# Antibody recognition of a phage SWIM-type domain-containing protein

The target is a SWIM-type domain-containing protein from an uncultured Caudovirales phage.

Target sequence: MKDVTMGIEWRTVQLFLEVDGVCEVEIDADNNSKVRCTCKSFSTVARCKHVKHVKKSMSENGGNYSISIPENVDEEEAFAAMGDTKLFRDFIIKYGKVEVLD

Starting antibody Fv, numbered sequentially along each chain: VH: QVQLQQPGTELVKPGASVKLSCKASGYTFTKYFIHWVKQRPGQGLEWIGHINAGNGETNYNEKFKRMATLTVDKSSSTAYMQLSSLTSEDSAVYYCARTSSELPVIMEYWGQGTSVTVSS VL: EIQMTQTTSSLSASLGDRVTISCRASQDIWNNLNWYQQKPDGTVKLLIYYASSLLSGVPSRFSGSGSGTDYSLTISNLEQEDIATYFCQQWDGLPLTFGGGTKLEIK

Predicted structure:
Amino acid sequence: MKDVTMGIEWRTVQLFLEVDGVCEVEIDADNNSKVRCTCKSFSTVARCKHVKHVKKSMSENGGNYSISIPENVDEEEAFAAMGDTKLFRDFIIKYGKVEVLD
Amino acid sequence: QVQLQQPGTELVKPGASVKLSCKASGYTFTKYFIHWVKQRPGQGLEWIGHINAGNGETNYNEKFKRMATLTVDKSSSTAYMQLSSLTSEDSAVYYCARTSSELPVIMEYWGQGTSVTVSS
Amino acid sequence: EIQMTQTTSSLSASLGDRVTISCRASQDIWNNLNWYQQKPDGTVKLLIYYASSLLSGVPSRFSGSGSGTDYSLTISNLEQEDIATYFCQQWDGLPLTFGGGTKLEIK
């Protein structure tokens, strides 16, 4: 079973709180112009306010997304997470700021 | 191997309805969306709408909402589009196309299309 | 709705040429753009998604570029099998919309 997205390593970079739960915005680890979200709107029509927010932030920051992390996070844990998309997702779930869009 | 099988031709009288089929094979039917696209001779491609084969949810181009109805039959892995009240402007080739469940707007695999001719 | 314009409807070129097909959106589409090839027999294939990502199995002589409202498909070293009509398609908003197509012919 194949589709066009099967080889992409997606990194979770931002969590958003919505009425029906938390959704995650993910960026392709190898190409940060590819952005997706786990919310219903994105899974249906590939469009949502969460992706728009992240893309706008990236366009204002030289193409990169700045991730908000508490100051007291273990630096070795952060570096280890950078090497693996599953560890990175766990790191963002543990430490990442959950945003609310109006 | 992913395949979307469509009948080659349909002849229909003005004012009648037709139900076009798109039989899927080679993948898990319920994990993907099926899109429908119209192409008239000398015209470009027009998106009609799509359907989630897993739960039956649809989105339509407003232009086609009053004449097109998308359905699926999970047991036969077949998507259907019913077109009603046909006129000669509806003579066209109609394609079905499958996308991924994660990017439902990228039409990766296409059927060969059904040529619908509306004439008296 | 987002309108997609391919101003060149037909293009003639020689084998081995480099050709560029243009596509313009009525608004910024954030690289949410695909390119499709339709052969004379009606067969449609996806070539490029996300404006520049080449689908596996598509020859490397195909490339996509652009951003904002302006996008291009380039075919280097044109081959006989590249005779087709090429369509861009945006997916930044519903309804999904296509450019009018560019028919490529060999001189």

All structures and binding outcomes here are computed predictions, and none has been measured.

## 1. Light-chain L94Y

Light-chain L94, in CDR-L3, packs against target V45. On this prediction, L94Y would make binding far weaker. The variant has no reliable pose, but tyrosine may be too large for this site. The starting sequence remains the working design.

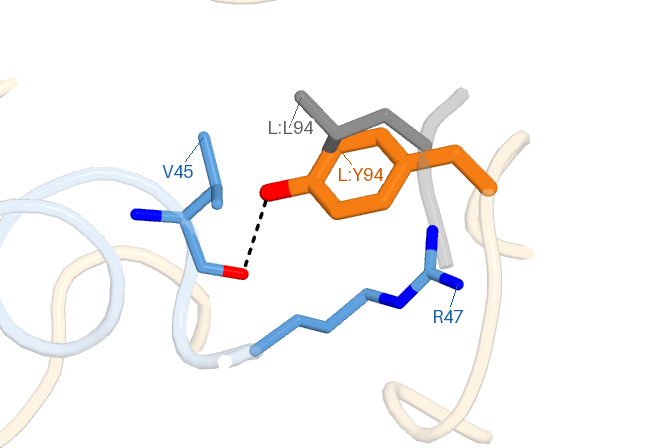
Light-chain L94Y beside target V45 and R47, with the old side chain gray, the new one orange and target residues blue. Each close-up shows one of several predicted models, with close polar atoms joined by dashes; the description keeps to bonds found in a majority of the models.

## 2. Heavy-chain N59L

Heavy-chain N59, in CDR-H2, grazes target T44 and V45. With N59L installed, the antibody is expected to bind about equally well. Leucine only brushes V45, probably burying too little to matter, while light-chain W30 picks up target K56. The mutation is not kept.

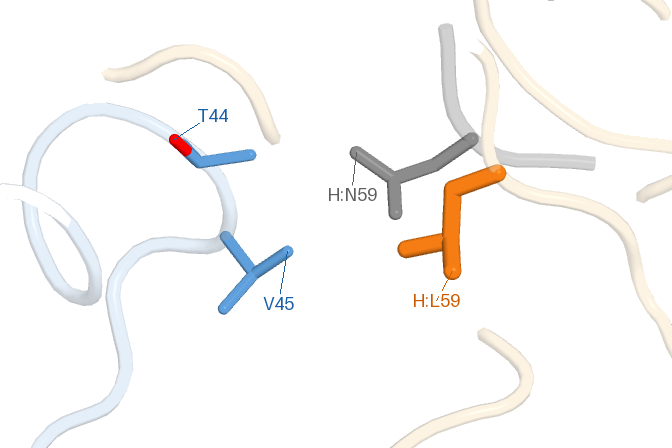
Heavy-chain N59L with target T44 and V45.

## 3. Heavy-chain E108M, light-chain W30Q and L55F

Heavy-chain E108 lies against target D3 and V4 and hydrogen-bonds to the V4 backbone. Light-chain W30 packs against target K55, with a backbone hydrogen bond to it, and light-chain L55 touches V4. Together, the mutations appear to disfavor predicted binding and are dropped. The pose becomes uncertain, and no single change can be blamed.

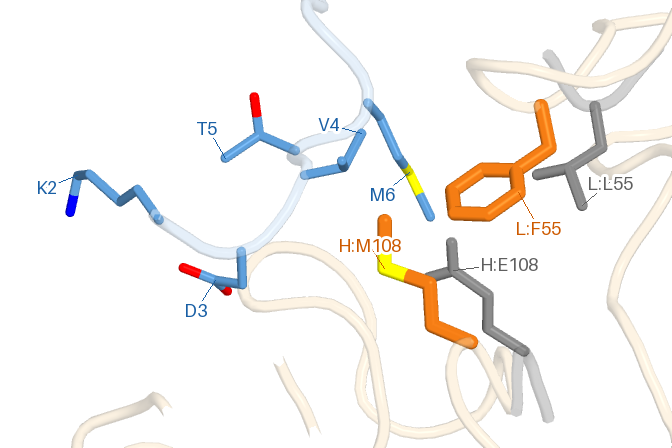
Heavy-chain E108M and light-chain L55F near target residues K2 to M6.

## 4. Heavy-chain E108D

E108D shortens the CDR-H3 acid that contacts target D3 and V4. The variant and the working design are predicted to bind about the same. Aspartate still touches V4 but loses the backbone hydrogen bond and sits near the like-charged D3. A new hydrogen bond from heavy-chain Y32 to D3 may compensate. E108 stays.

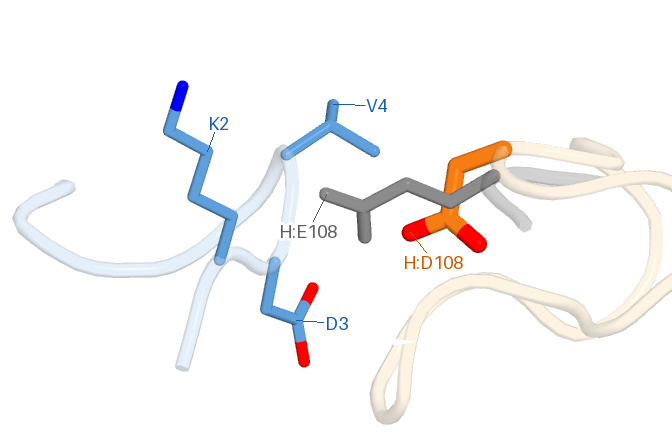
Heavy-chain E108D with target K2, D3 and V4.

## 5. Heavy-chain R98G, light-chain Y50I and S53Y

Heavy-chain R98 hydrogen-bonds to the backbone of target K2. In CDR-L2, light-chain Y50 packs against target K34 and S53 hydrogen-bonds to it. The computed verdict on these mutations is strongly destabilizing for binding. No dependable pose emerges; removing two hydrogen-bonding groups and a packing ring at once may be too much. None is kept.

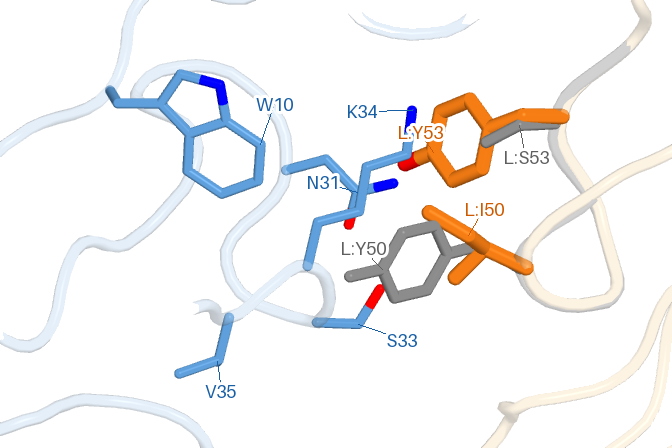
Light-chain Y50I and S53Y, laid onto the earlier design's pose, near target W10, S33 and K34.

## 6. Heavy-chain T28N and F33Y, light-chain Y50K

Heavy-chain T28 has no lasting target contact, heavy-chain F33 rests on target T44, and light-chain Y50 on target K34. In this binder, the three mutations sharply reduce predicted binding and are discarded. The pose is unresolved. Lysine beside K34 could be repulsive, though its effect is not isolated.

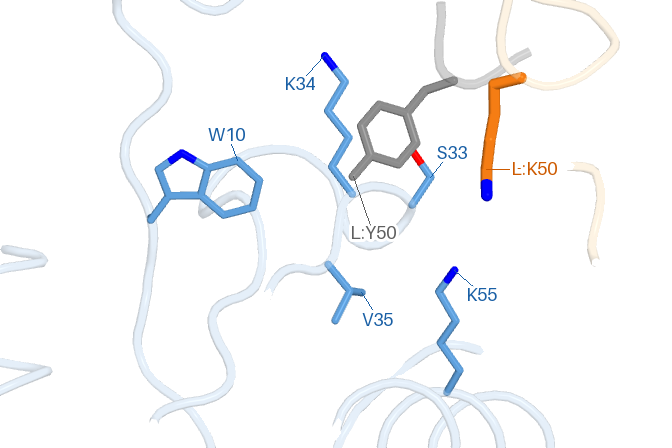
Light-chain Y50K near target W10, K34 and K55.

## 7. Heavy-chain F33H

F33H changes only the CDR-H1 ring that rests on target T44. On this prediction, it would make binding far weaker. The antibody cannot be placed with confidence, which suggests that a smaller, more polar ring is a poor substitute for phenylalanine here. F33 stays.

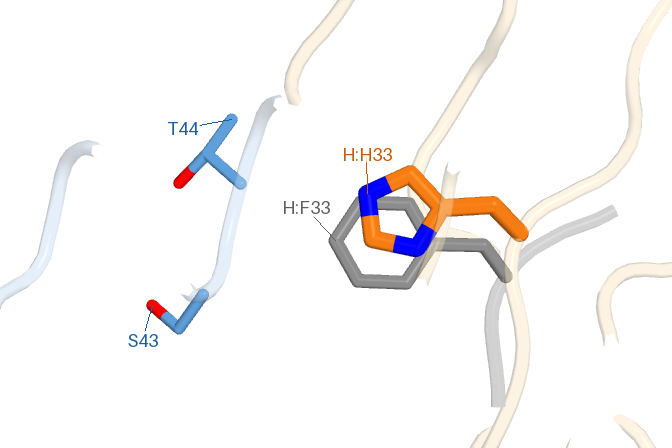
Heavy-chain F33H with target S43 and T44.

## 8. Heavy-chain E108G

E108G removes the side chain next to target D3 and V4. With it installed, the antibody is expected to be an inferior binder, and its pose is uncertain. Since aspartate is tolerated, the cost may lie in lost packing or a more flexible loop. The mutation is dropped.

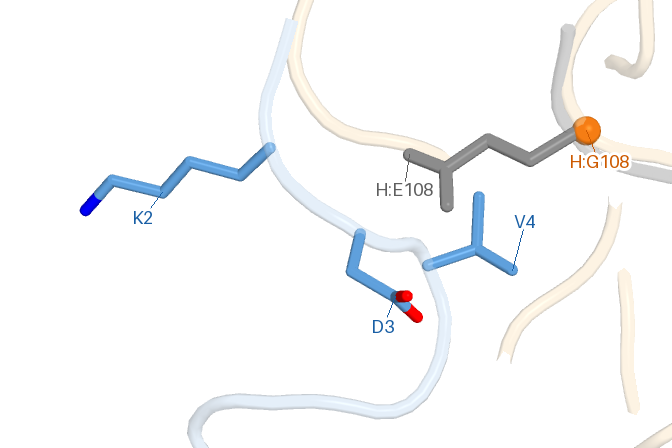
Heavy-chain E108G with target K2, D3 and V4.

## 9. Heavy-chain I106M

Heavy-chain I106, in CDR-H3, packs against target V4. Taken on its own, I106M appears roughly neutral for predicted binding. Methionine makes no steady contact, but heavy-chain P104 reaches target A46 and light-chain D92 forms a salt bridge with target K52, perhaps offsetting the loss. I106 stays.

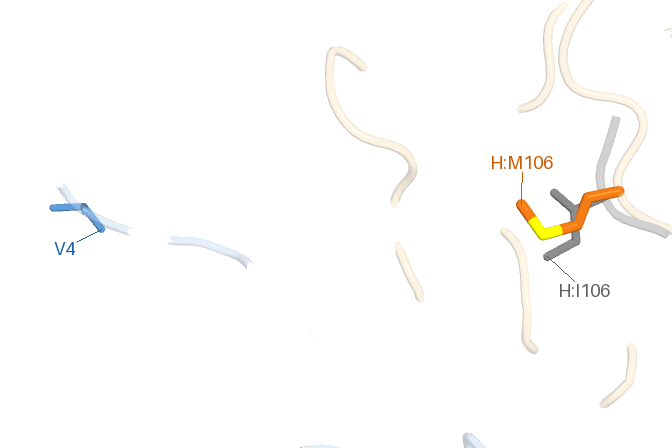
Heavy-chain I106M with target V4.

## 10. Light-chain G93N

Light-chain G93, in CDR-L3, only skims target R47. Against the working design, the G93N variant is predicted to bind tighter. Asparagine packs against R47 and hydrogen-bonds to it, plausibly giving the arginine a polar partner that glycine cannot supply. G93N joins the working design.

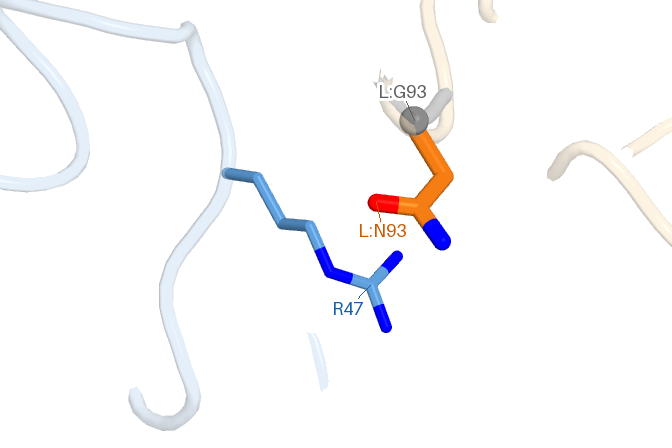
Light-chain G93N with target R47.

## 11. Light-chain D92L

Light-chain D92 now holds target R47 through a salt bridge and a backbone hydrogen bond. The computed verdict on D92L is strongly destabilizing for binding. No credible pose remains, probably because leucine cannot pair with the arginine's charge. D92 stays.

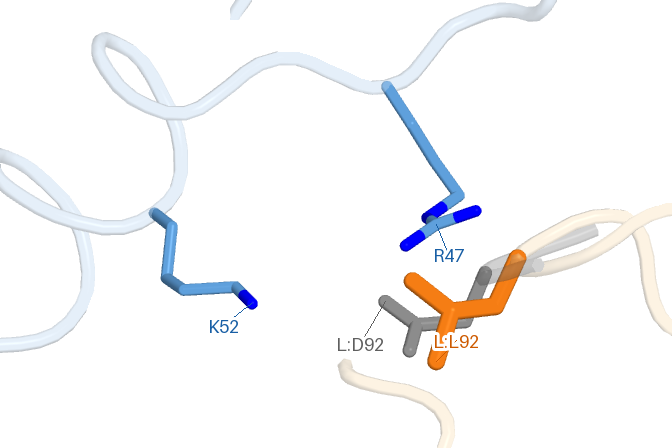
Light-chain D92L with target R47 and K52.

## 12. Heavy-chain V105T

Heavy-chain V105, in CDR-H3, packs against target V45 and A46. In this binder, V105T reduces predicted binding. Threonine keeps both contacts and heavy-chain P104 gains A46, but heavy-chain S100 leaves target D3 and E102 loses its hydrogen bond to target T5. A hydroxyl may suit this nonpolar patch poorly and shift the loop. V105 stays.

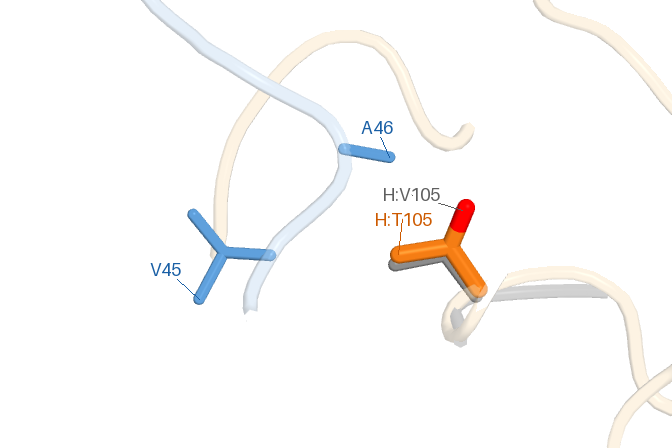
Heavy-chain V105T with target V45 and A46.

## 13. Light-chain Y50W

Light-chain Y50 lies against target K34. On this prediction, Y50W would make binding stronger. Tryptophan keeps K34 and reaches target W10, so its broader ring likely covers more of these strands. Light-chain W30 also gains target S59, and heavy-chain E108 is no longer close to the like-charged target D3. Y50W is carried forward.

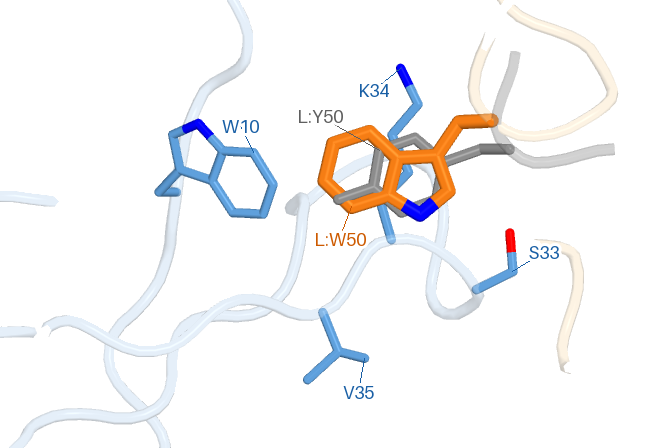
Light-chain Y50W with target W10, S33, K34 and V35.

## 14. Light-chain Y49K

Light-chain Y49, a framework residue, at this stage only brushes target K34. With Y49K installed, the antibody is expected to be an inferior binder. Lysine finds no stable target contact. So small a contact change hardly explains the result, though the ring may support neighboring residues. Y49 stays.

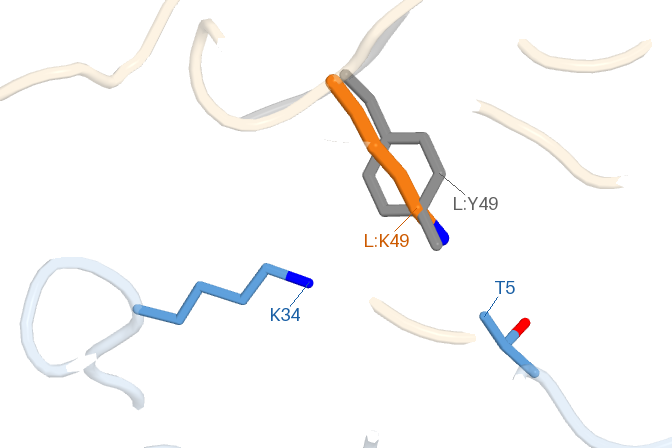
Light-chain Y49K with target T5 and K34.

## 15. Heavy-chain P104N, light-chain W50Q and S56N

Heavy-chain P104 sits on target S43 and T44, light-chain W50 covers target W10 and K34, and light-chain S56 has no regular partner. Together, the mutations appear to strongly disfavor predicted binding and are dropped. The pose is unreliable. Losing proline's rigidity, tryptophan's surface or both could be responsible.

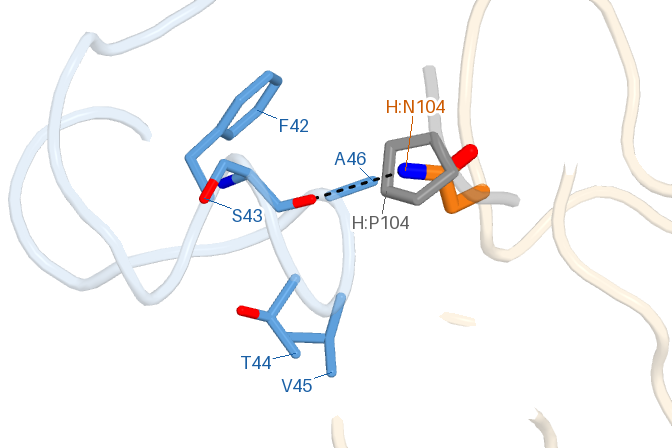
Heavy-chain P104N beside target residues F42 to A46.

## 16. Heavy-chain S100T, light-chain N31F and S56H

Heavy-chain S100 and light-chain S56 make no steady target contact in the working design, while light-chain N31 touches target S33. The variant with all three mutations is predicted to bind tighter.

Heavy-chain T100 packs against target V4, light-chain F31 keeps S33, and light-chain H56 remains without a partner. Heavy-chain P104 gains target A46, light-chain W30 trades target S59 for S33 and V35, and light-chain N32 loses its hydrogen bond to target K55. Added packing probably outweighs the losses, though no single mutation can be credited. All three are carried forward.

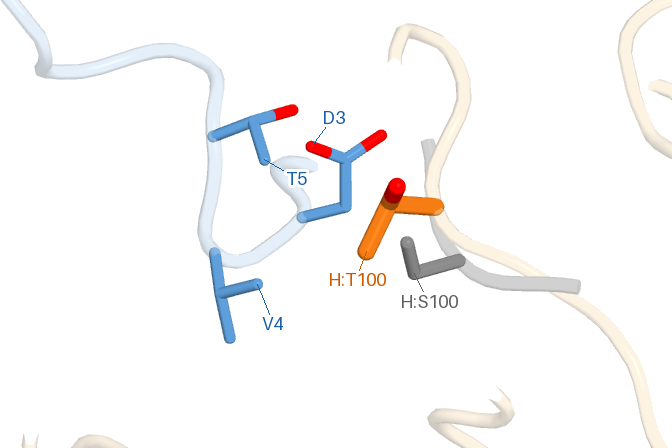
Heavy-chain S100T with target D3, V4 and T5.

## 17. Heavy-chain L103Y, light-chain Y49T and N93R

Heavy-chain L103 packs against target F42. Light-chain Y49 now touches target V4 and hydrogen-bonds to its backbone, and light-chain N93 rests on target R47. The computed verdict on these mutations is destabilizing for binding.

Heavy-chain Y103 keeps F42 and adds target T5 and a hydrogen bond to the target V35 backbone. However, light-chain T49 loses the V4 hydrogen bond, R93 brings positive charge beside R47, and W50 gives up target W10, S33 and V35 for T5. These costs may outweigh the gains, but they cannot be separated. None of the mutations is kept.

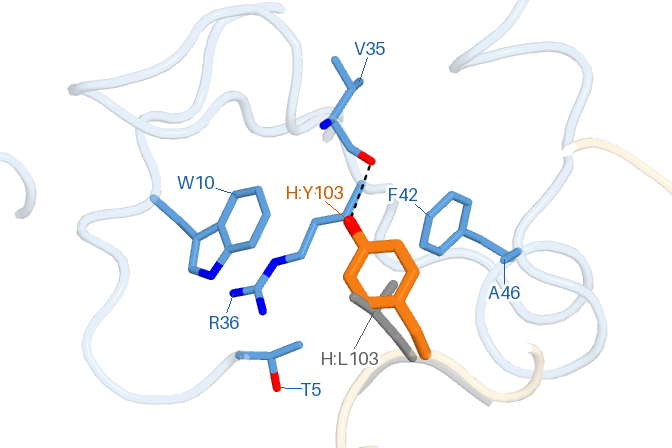
Heavy-chain L103Y with target T5, V35 and F42.

## 18. Heavy-chain V105F

V105F enlarges the side chain lying on target V45 and A46. In this binder, it reduces predicted binding. Phenylalanine keeps both contacts and reaches target T44, but heavy-chain F33 loses T44 and P104 loses V45 and A46. The ring seems to crowd out its neighbors, and V105 stays.

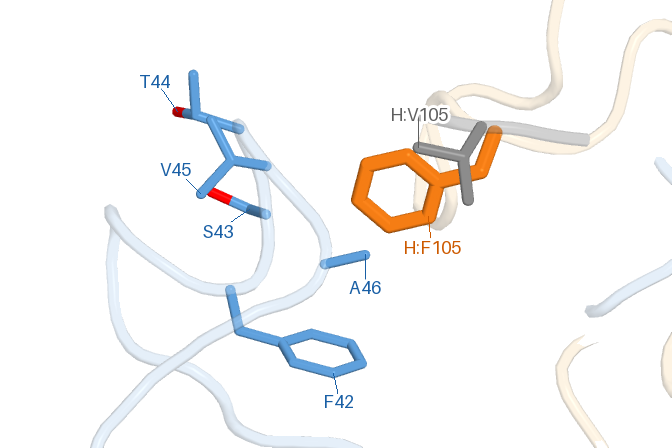
Heavy-chain V105F beside target residues F42 to A46.

## What this target wants from a binder

The best design comes from trial 16 and is predicted to bind far better than the start. It carries heavy-chain S100T and light-chain N31F, Y50W, S56H and G93N.

Final sequence: VH: QVQLQQPGTELVKPGASVKLSCKASGYTFTKYFIHWVKQRPGQGLEWIGHINAGNGETNYNEKFKRMATLTVDKSSSTAYMQLSSLTSEDSAVYYCARTTSELPVIMEYWGQGTSVTVSS VL: EIQMTQTTSSLSASLGDRVTISCRASQDIWFNLNWYQQKPDGTVKLLIYWASSLLHGVPSRFSGSGSGTDYSLTISNLEQEDIATYFCQQWDNLPLTFGGGTKLEIK

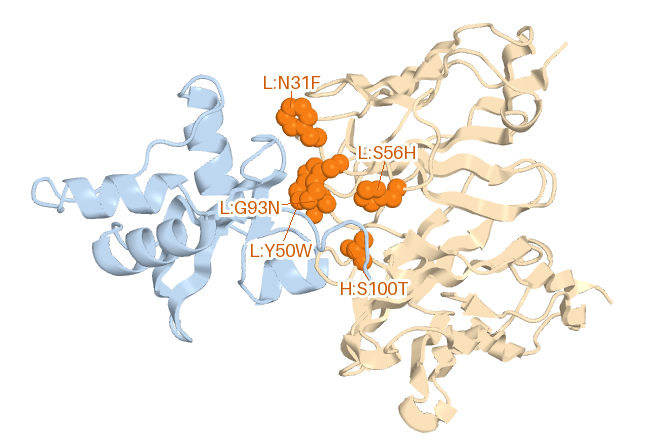
The final complex, with the target pale blue, the binder pale orange and side chains that differ from the start as orange spheres.

The predictions favor closely fitting nonpolar side chains on target F42 to A46, supplied by heavy-chain F33, L103, P104 and V105 and light-chain W91 and L94. They disfavor histidine at heavy-chain 33, threonine or phenylalanine at heavy-chain 105, and tyrosine at light-chain 94.

Around target W10 and S33 to V35, they favor broad aromatic surfaces. Light-chain W50 has the clearest support, with W30 and F31 packing nearby. Light-chain Y49 is preferred over lysine and, in the final model, joins light-chain L55 and heavy-chain T100 around target V4.

At target R47, the predictions favor an acid at light-chain 92 and a neutral polar residue at 93. The final model also pairs heavy-chain E57 with target K40 and E102 with target R36, though neither is tested by mutation. The predictions argue against removing the acid beside R47, stripping heavy-chain 108 to glycine, or adding bulk that displaces neighboring contacts. Placing positive charge beside target K34 or R47 also looks unfavorable, although that evidence is less direct.